# Editing a nanobody against a Panacea domain-containing protein

The target is a Panacea domain-containing protein from Actinomycetes.

Target sequence: MSAMKLQKLTYFSYGYHLAWDDEPMFPEPFEAWANGPVAPALYADHRRRYILDAGDISGDPDRLAPNQRESIDIVLDKLGSYSAHQLSEASHHEAGPWQMARTRAGAQELERSTEQLRDEEIADYFAALAATGS

Starting nanobody, numbered sequentially along the chain: QVQLQESGGGLVQAGGSLRLSCAASGSTSSIKVTGWYRQAPGKQRELLASIFKYGTTIYADSVKDRFTISRDNAKNTVYLQINSLKPEDTAVYYCNSGILRGPSSPYDYWGQGTQVTVSS

The two are predicted to dock like this:
Amino acid sequence: MSAMKLQKLTYFSYGYHLAWDDEPMFPEPFEAWANGPVAPALYADHRRRYILDAGDISGDPDRLAPNQRESIDIVLDKLGSYSAHQLSEASHHEAGPWQMARTRAGAQELERSTEQLRDEEIADYFAALAATGS
Amino acid sequence: QVQLQESGGGLVQAGGSLRLSCAASGSTSSIKVTGWYRQAPGKQRELLASIFKYGTTIYADSVKDRFTISRDNAKNTVYLQINSLKPEDTAVYYCNSGILRGPSSPYDYWGQGTQVTVSS
Repeated sequence: MSAMKLQKLTYFSYGYHLAWDDEPMFPEPFEAWANGPVAPALYADHRRRYILDAGDISGDPDRLAPNQRESIDIVLDKLGSYSAHQLSEASHHEAGPWQMARTRAGAQELERSTEQLRDEEIADYFAALAATGS
Repeated sequence: QVQLQESGGGLVQAGGSLRLSCAASGSTSSIKVTGWYRQAPGKQRELLASIFKYGTTIYADSVKDRFTISRDNAKNTVYLQINSLKPEDTAVYYCNSGILRGPSSPYDYWGQGTQVTVSS
């Protein structure tokens, strides 16, 4: 699994877990980069490496709480066959948290931005996806 | 669980307004979304508006310029303000609250409904 695909699956895992369990999977924020949501501080924290590896299924799932592992496993089953490009396009949804952050920052297409995504917007967006099943 | 009770319906002349209320009781902290629906006789129930746990609102295109959904968290009550009413708005109006309990088990709860009748 590419590093780009792993980063996108981490975002979707975070979003669904936040909606399902009302808790952040990790404290590091996502930023609205031109290519989609990224949590840059997560990579700087060596202790969080197992979260990134869980998207690759080769990580150490014993470092995750049982409900966090369940969320990751379901996201991998649902989205794990998608390409990094497909996942990136999905993260750019016009009603989603990434686009909301881009709009707050006044960022035009391809323009750099570090505007943070808001957990409340993430939670509501993924709750809507989970409720419709679409 | 969660119990929902709608109120605020009634008979109103075309062009009028009503505010519908959906009062929730029980385990309300688990509610992720509350939606207002309506069903006219012989028709399928249609979603009109939703409000999510953190305040995001979504409206059906048919009503977005006339209806407003809002919430009072202190009263555990979701409102639907319905303005510029037309005879075709005549229906039973229902609220529904969606519960997400883990990744695979959504549940929902329905109220009993409140009748809205719009006369010409």

All structures and binding effects here are computed predictions that only experiments could confirm.

## Round 1

The binder's K32, in CDR1, forms a salt bridge with target D22 and hydrogen-bonds to the target's A19 backbone. G102, in CDR3, grazes target W20. Is the interaction likely to be reinforced by K32→F/G102→V?

Result: No, it is likely to be severely undermined, and the starting design remains the current lead. No reliable binding arrangement emerges. Phenylalanine cannot replace lysine's charge pairing, a plausible cause, although valine may contribute.

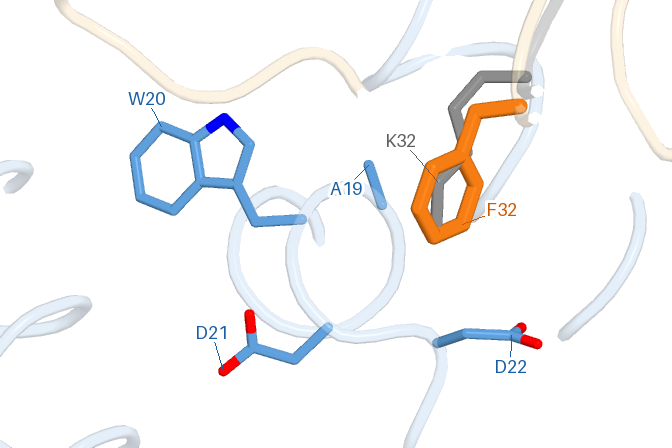
K32→F beside target A19, W20, D21 and D22, with the old side chain gray, the new one orange and target residues blue. Throughout, dashed lines are the polar contacts of just the one model drawn; only those that persist from model to model count as bonds in the text.

## Round 2

The binder's F52, in CDR2, rests against target D124, A127 and A128, while K32 pairs with target D22. Is K32→T/F52→M bad news for binding?

Result: Yes, predicted binding suffers greatly. The nanobody cannot be placed with confidence. Threonine is short and uncharged, and methionine lacks a flat ring to lay against the helix, so either could be responsible.

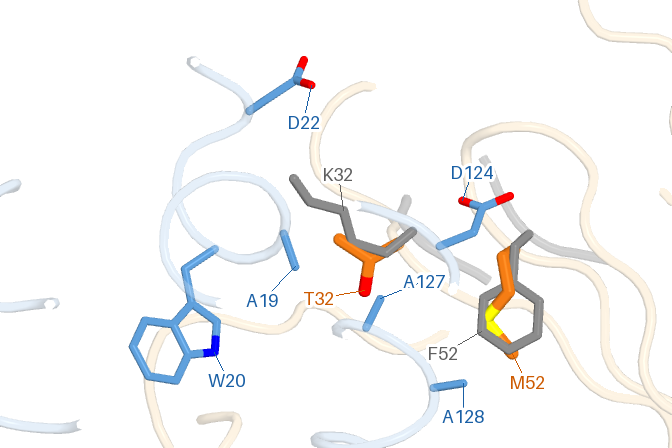
K32→T/F52→M with target A19, D22, D124, A127 and A128.

## Round 3

In the binder's CDR3, P103 lies against target W20 and I74, while S105 makes no lasting contact. Is binding impaired by P103→R/S105→G?

Result: Not at all; predicted binding is enhanced, and this becomes the current lead. R103 keeps proline's partners, adds salt bridges to target D21 and E70, and hydrogen-bonds to target S71 and the N67 backbone. The binder's L100 and P106 also gain contact with target A130 and A131, respectively. A long, positive side chain probably suits this patch, where acids border a hydrophobic surface, though G105 may help the loop adjust.

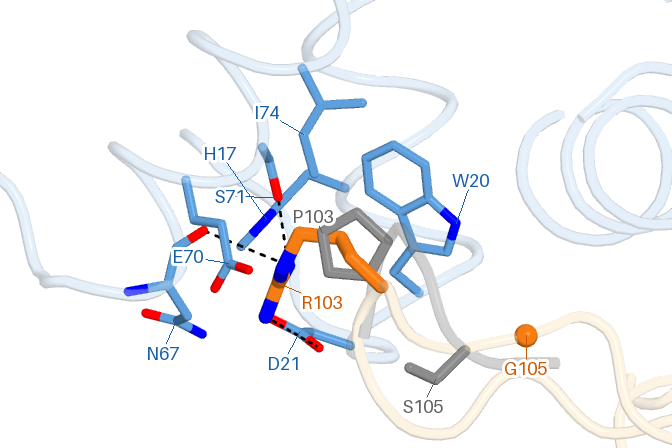
P103→R/S105→G with target W20, D21, N67, E70, S71 and I74.

## Round 4

In the binder's CDR2, K53 forms a salt bridge with target D22. Y54 hydrogen-bonds to that same acid and lies along target E120, A123 and D124. Is the interaction likely to be reinforced by K53→I/Y54→I?

Result: No, it is likely to be badly undermined. The model finds no dependable complex, perhaps because the hydrocarbon side chains offer target D22 neither a charge nor a hydrogen bond.

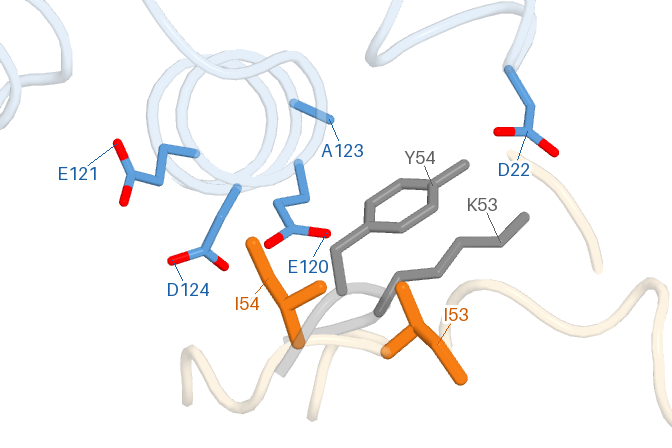
K53→I/Y54→I with target D22, E120, A123 and D124.

## Round 5

The binder's G55 hydrogen-bonds through its backbone to target D124, and G102 only brushes target W20 and D21. Is G55→S/G102→K bad news for binding?

Result: No, good news: predicted binding rises, and both edits join the current lead. S55 keeps the backbone bond. K102 takes over R103's site, lying against target W20 and I74, pairing with D21 and E70, and hydrogen-bonding to S71 and the N67 backbone. The binder's R103 still touches target I74 and now pairs with target D77. The gain plausibly comes from neighboring positive charges serving more of this acidic surface.

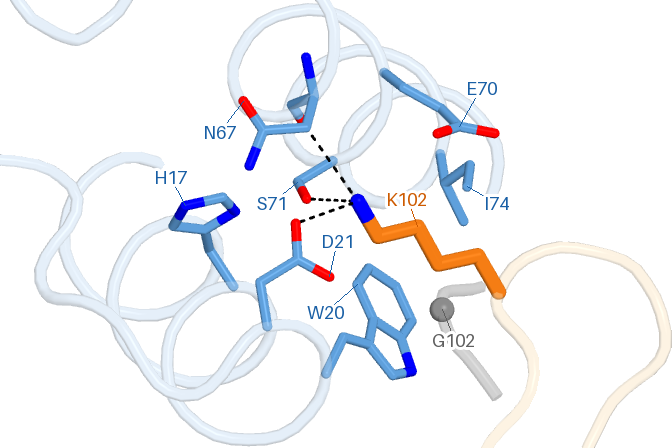
G102→K with target W20, D21, N67, E70, S71 and I74, the old binder overlaid on the new pose.

## Round 6

The binder's K53 and Y54 both engage target D22, and Y54 also covers target E120, A123 and D124. Is binding impaired by K53→Y/Y54→L?

Result: Yes, predicted binding is heavily impaired. No trustworthy placement is found. A tyrosine one position earlier apparently cannot make up for losing the charge at 53 and the ring at 54.

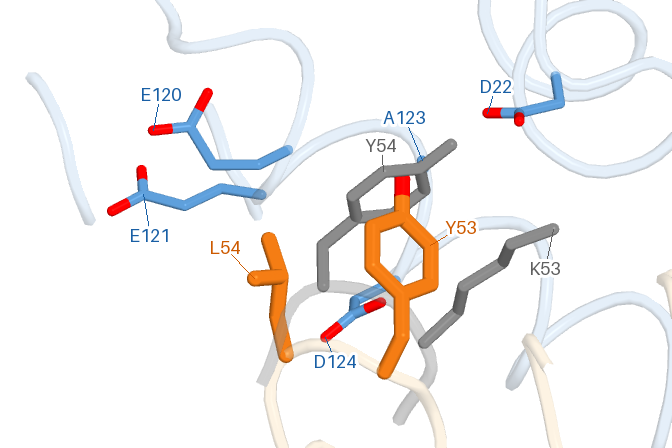
K53→Y/Y54→L with target D22, E120, A123 and D124.

## Round 7

The binder's Y54 hydrogen-bonds to target D22, while L100, in CDR3, nestles among target A19, W20, A127, A130 and A131. Is the interaction likely to be reinforced by Y54→H/L100→F?

Result: No, likely undermined. H54 hydrogen-bonds to target D124 but loses D22 and A123, and F100 loses target A19 and W20. Both original residues link two stretches of the target, whereas their replacements reach only one, which may explain the decline.

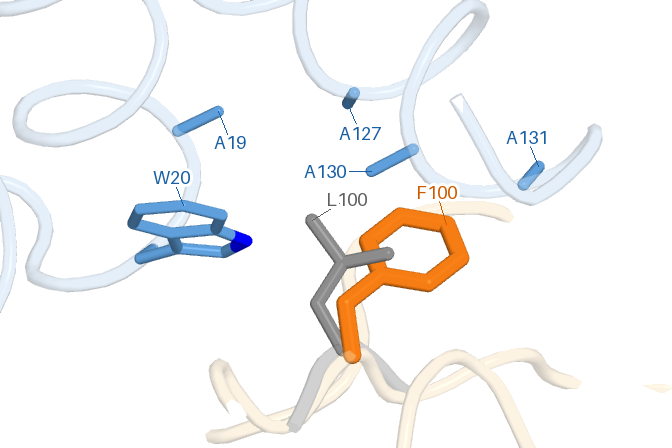
L100→F with target A19, W20, A127, A130 and A131.

## Round 8

The hydroxyls of the binder's Y54 and T56 hydrogen-bond to target D22 and D124, respectively. Is Y54→F/T56→I bad news for binding?

Result: Yes, predicted binding suffers. Both positions keep their packing and their backbone bonds to target D124, but the side-chain hydrogen bonds vanish. The binder's K32 also loses its bond to the target's W20 backbone. Shape alone seems insufficient, though it is unclear which hydroxyl matters more.

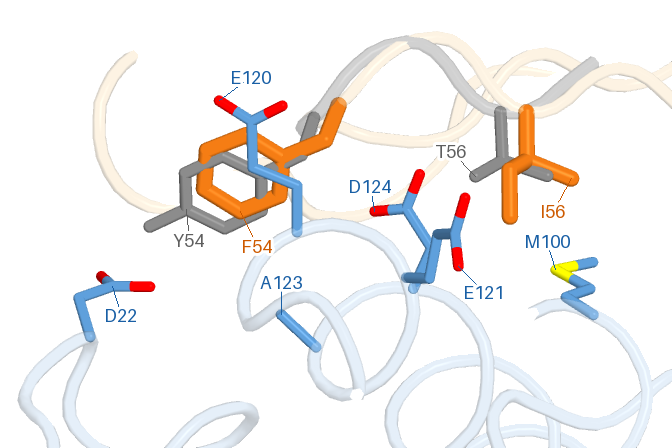
Y54→F/T56→I with target D22, E120, A123 and D124.

## Round 9

The binder's F52 covers target D124, A127 and A128, and L100 spans from target W20 to the alanines around A130. Is binding impaired by F52→R/L100→M?

Result: Yes, modelled binding is sharply impaired. The complex cannot be predicted reliably. Arginine's charge probably fits poorly over alanine methyl groups, although the more flexible methionine could share the blame.

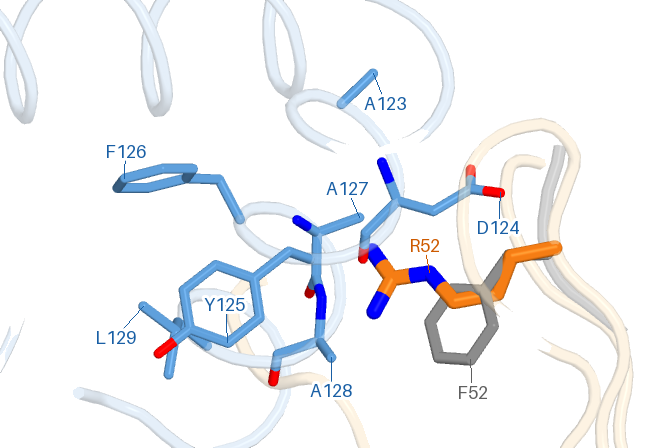
F52→R with target D124, A127 and A128, the variant overlaid on the earlier design's pose.

## Round 10

The binder's T28, in CDR1, has no persistent target contact, and S55 bonds to target D124 through its backbone. Is the interaction likely to be reinforced by T28→V/S55→G?

Result: No, likely left about as it is, so the current lead stays. V28 makes no lasting contact either, and G55 keeps the backbone bond, which needs no side chain. This suggests that K102 supplies most of the gain in round 5.

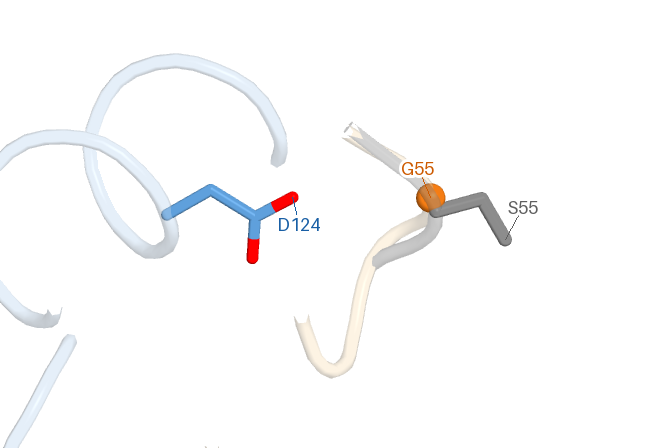
S55→G beside target D124.

## Round 11

The binder's F52 and L100 both touch target A127 and nearby alanines, and L100 also reaches target A19 and W20. Is F52→L/L100→N bad news for binding?

Result: Yes, binding is expected to suffer. L52 loses target A127. N100 hydrogen-bonds to that residue's backbone but packs only against target A130, and the binder's Y54 loses its bond to target D22. The new polar contact seems a poor trade for hydrophobic coverage.

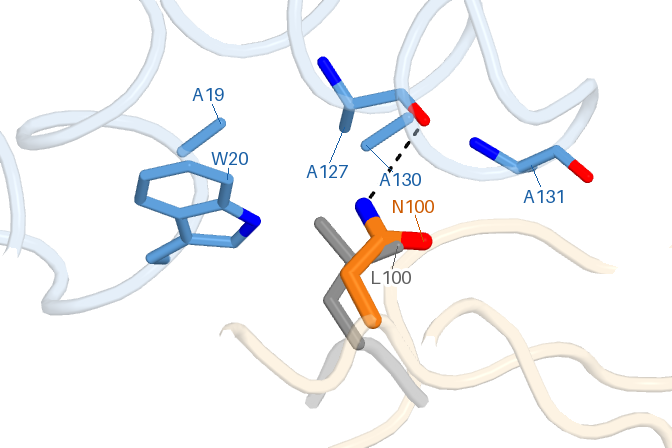
L100→N with target A19, W20, A127, A130 and A131.

## Round 12

The binder's S55 makes a backbone bond to target D124, while K102 pairs with target D21 and E70 and bonds to N67 and S71. Is binding impaired by S55→H/K102→Y?

Result: Yes, predicted binding is impaired. H55 preserves the backbone bond, but Y102 touches and hydrogen-bonds to target E70 alone. Losing lysine's salt bridges is the likelier cause.

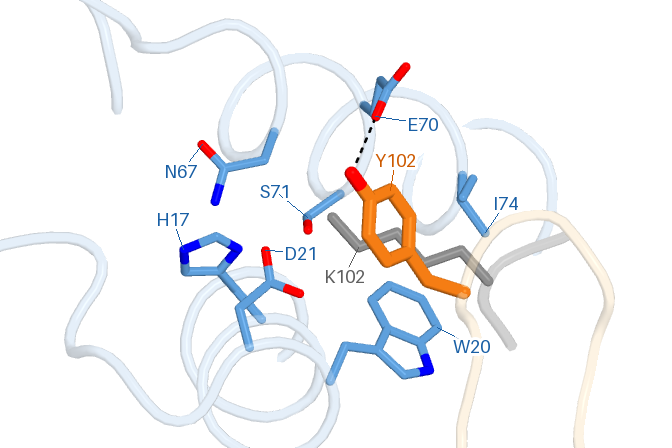
K102→Y with target W20, D21, N67, E70, S71 and I74.

## Round 13

The binder's K102 reaches across target W20 and I74 to D21 and E70, and P106 leans on target A131. Is the interaction likely to be reinforced by K102→L/P106→D?

Result: No, likely undermined. L102 holds no stable contact, D106 merely skims target A130, and the binder's L100 loses target A19 and W20. Hydrophobicity alone appears inadequate at 102, and aspartate may be unwelcome beside alanines.

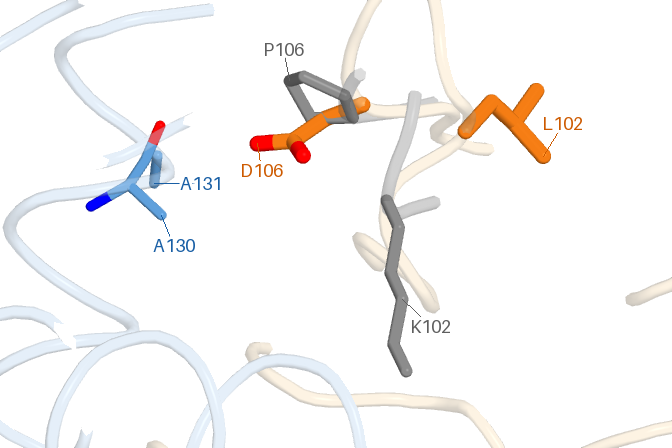
K102→L/P106→D with target A130 and A131, the old binder overlaid on the new pose.

## Round 14

The binder's K53 pairs with target D22, and K102 with target D21 and E70. Is K53→R/K102→G bad news for binding?

Result: Yes, computed binding suffers. R53 retains its salt bridge, whereas G102 only grazes target W20 and D21, and the binder's L100 loses target A131. The missing side chain at 102 therefore looks like the main cost.

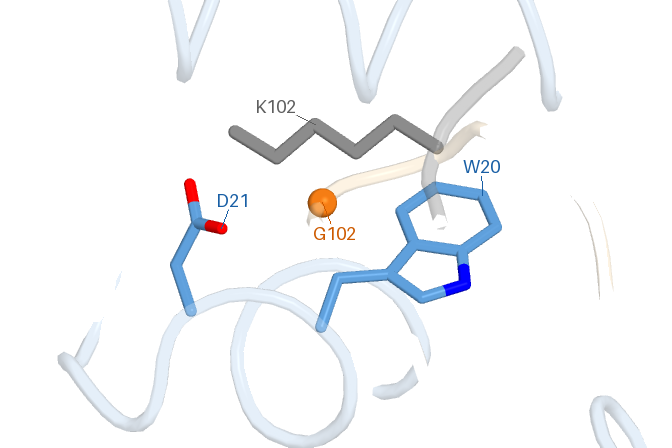
K102→G with target W20 and D21, the old binder overlaid on the new pose.

## Round 15

The binder's Y54 links target D22 to the helix carrying D124, while R103 touches target I74 and pairs with D77. Is binding impaired by Y54→Q/R103→V?

Result: Yes, predicted binding is greatly impaired. The nanobody docks differently, with Q54 against target A19 and D22, and V103 against target Y16, W20 and K78. Removing an aromatic ring and a salt bridge together probably destabilizes the earlier arrangement.

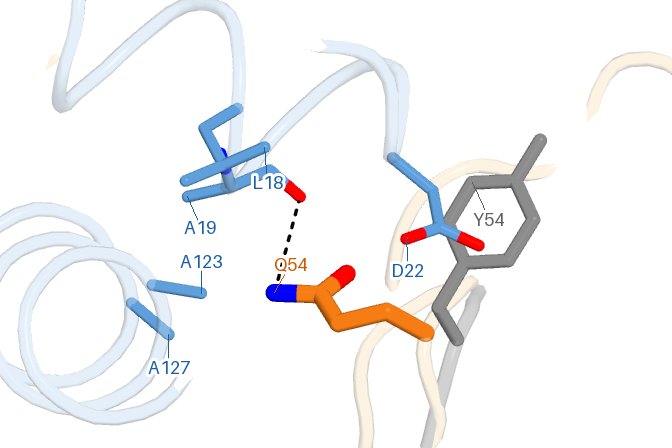
Y54→Q with target A19, D22, A123 and A127, the old binder overlaid on the new pose.

## Round 16

The binder's F52 sits over target D124, A127 and A128, and R103 engages target I74 and D77. Is the interaction likely to be reinforced by F52→T/R103→L?

Result: No, it is likely to be seriously undermined. No convincing complex appears. Threonine is probably too small to replace the ring, and leucine cannot pair with an acid, but their effects cannot be separated.

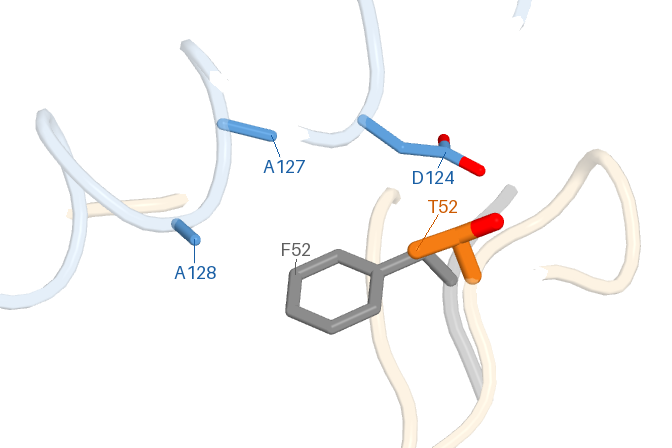
F52→T with target D124, A127 and A128, the variant overlaid on the earlier design's pose.

## Round 17

The binder's Y54 and S55 both make backbone bonds to target D124, and Y54 also contacts target D22, E120 and A123. Is Y54→D/S55→I bad news for binding?

Result: Yes, predicted binding suffers severely. The nanobody's position becomes uncertain. The surrounding acids may repel aspartate, and branched isoleucine may strain the loop.

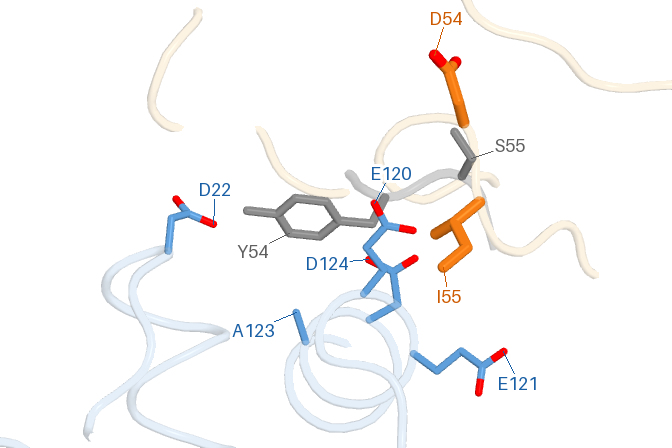
Y54→D/S55→I with target D22, E120, E121 and D124, the variant overlaid on the earlier design's pose.

## Which design comes out ahead?

The round 5 design, carrying G55→S/G102→K/P103→R/S105→G, is the best overall. It is predicted to bind far better than the start, with a confidently modelled interface.

Final sequence: QVQLQESGGGLVQAGGSLRLSCAASGSTSSIKVTGWYRQAPGKQRELLASIFKYSTTIYADSVKDRFTISRDNAKNTVYLQINSLKPEDTAVYYCNSGILRKRSGPYDYWGQGTQVTVSS

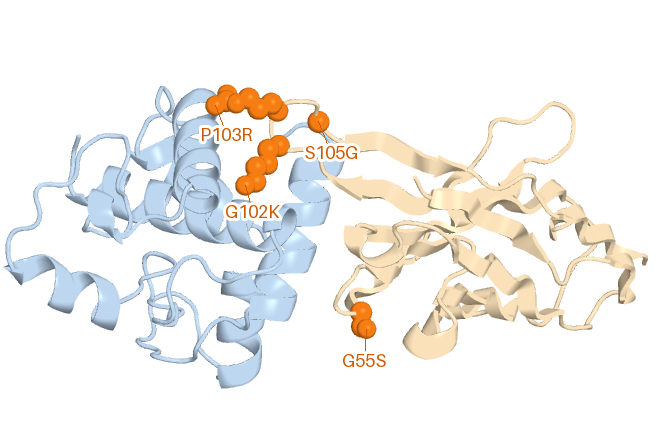
The whole final complex, with the target pale blue, the binder pale orange and side chains that differ from the start as orange spheres.

## What does this target want from a binder?

The predictions favor long, positive side chains facing the target's acids: binder K32 and K53 at target D22, K102 at target D21 and E70, and R103 at target D77. Against the alanine-rich helix they favor hydrophobic residues, with a ring at binder position 52 and a leucine at 100 that also reaches target A19 and W20.

In CDR2, they favor the ring and hydroxyl of Y54, the hydroxyl of T56, and backbone bonds from positions 54 to 56 to target D124. Glycine and serine both appear acceptable at 55.

The predictions argue against removing those positive charges, putting polar residues over the alanines, or placing an acid at 54. Because every edit comes paired with another, these preferences for individual positions remain inferences.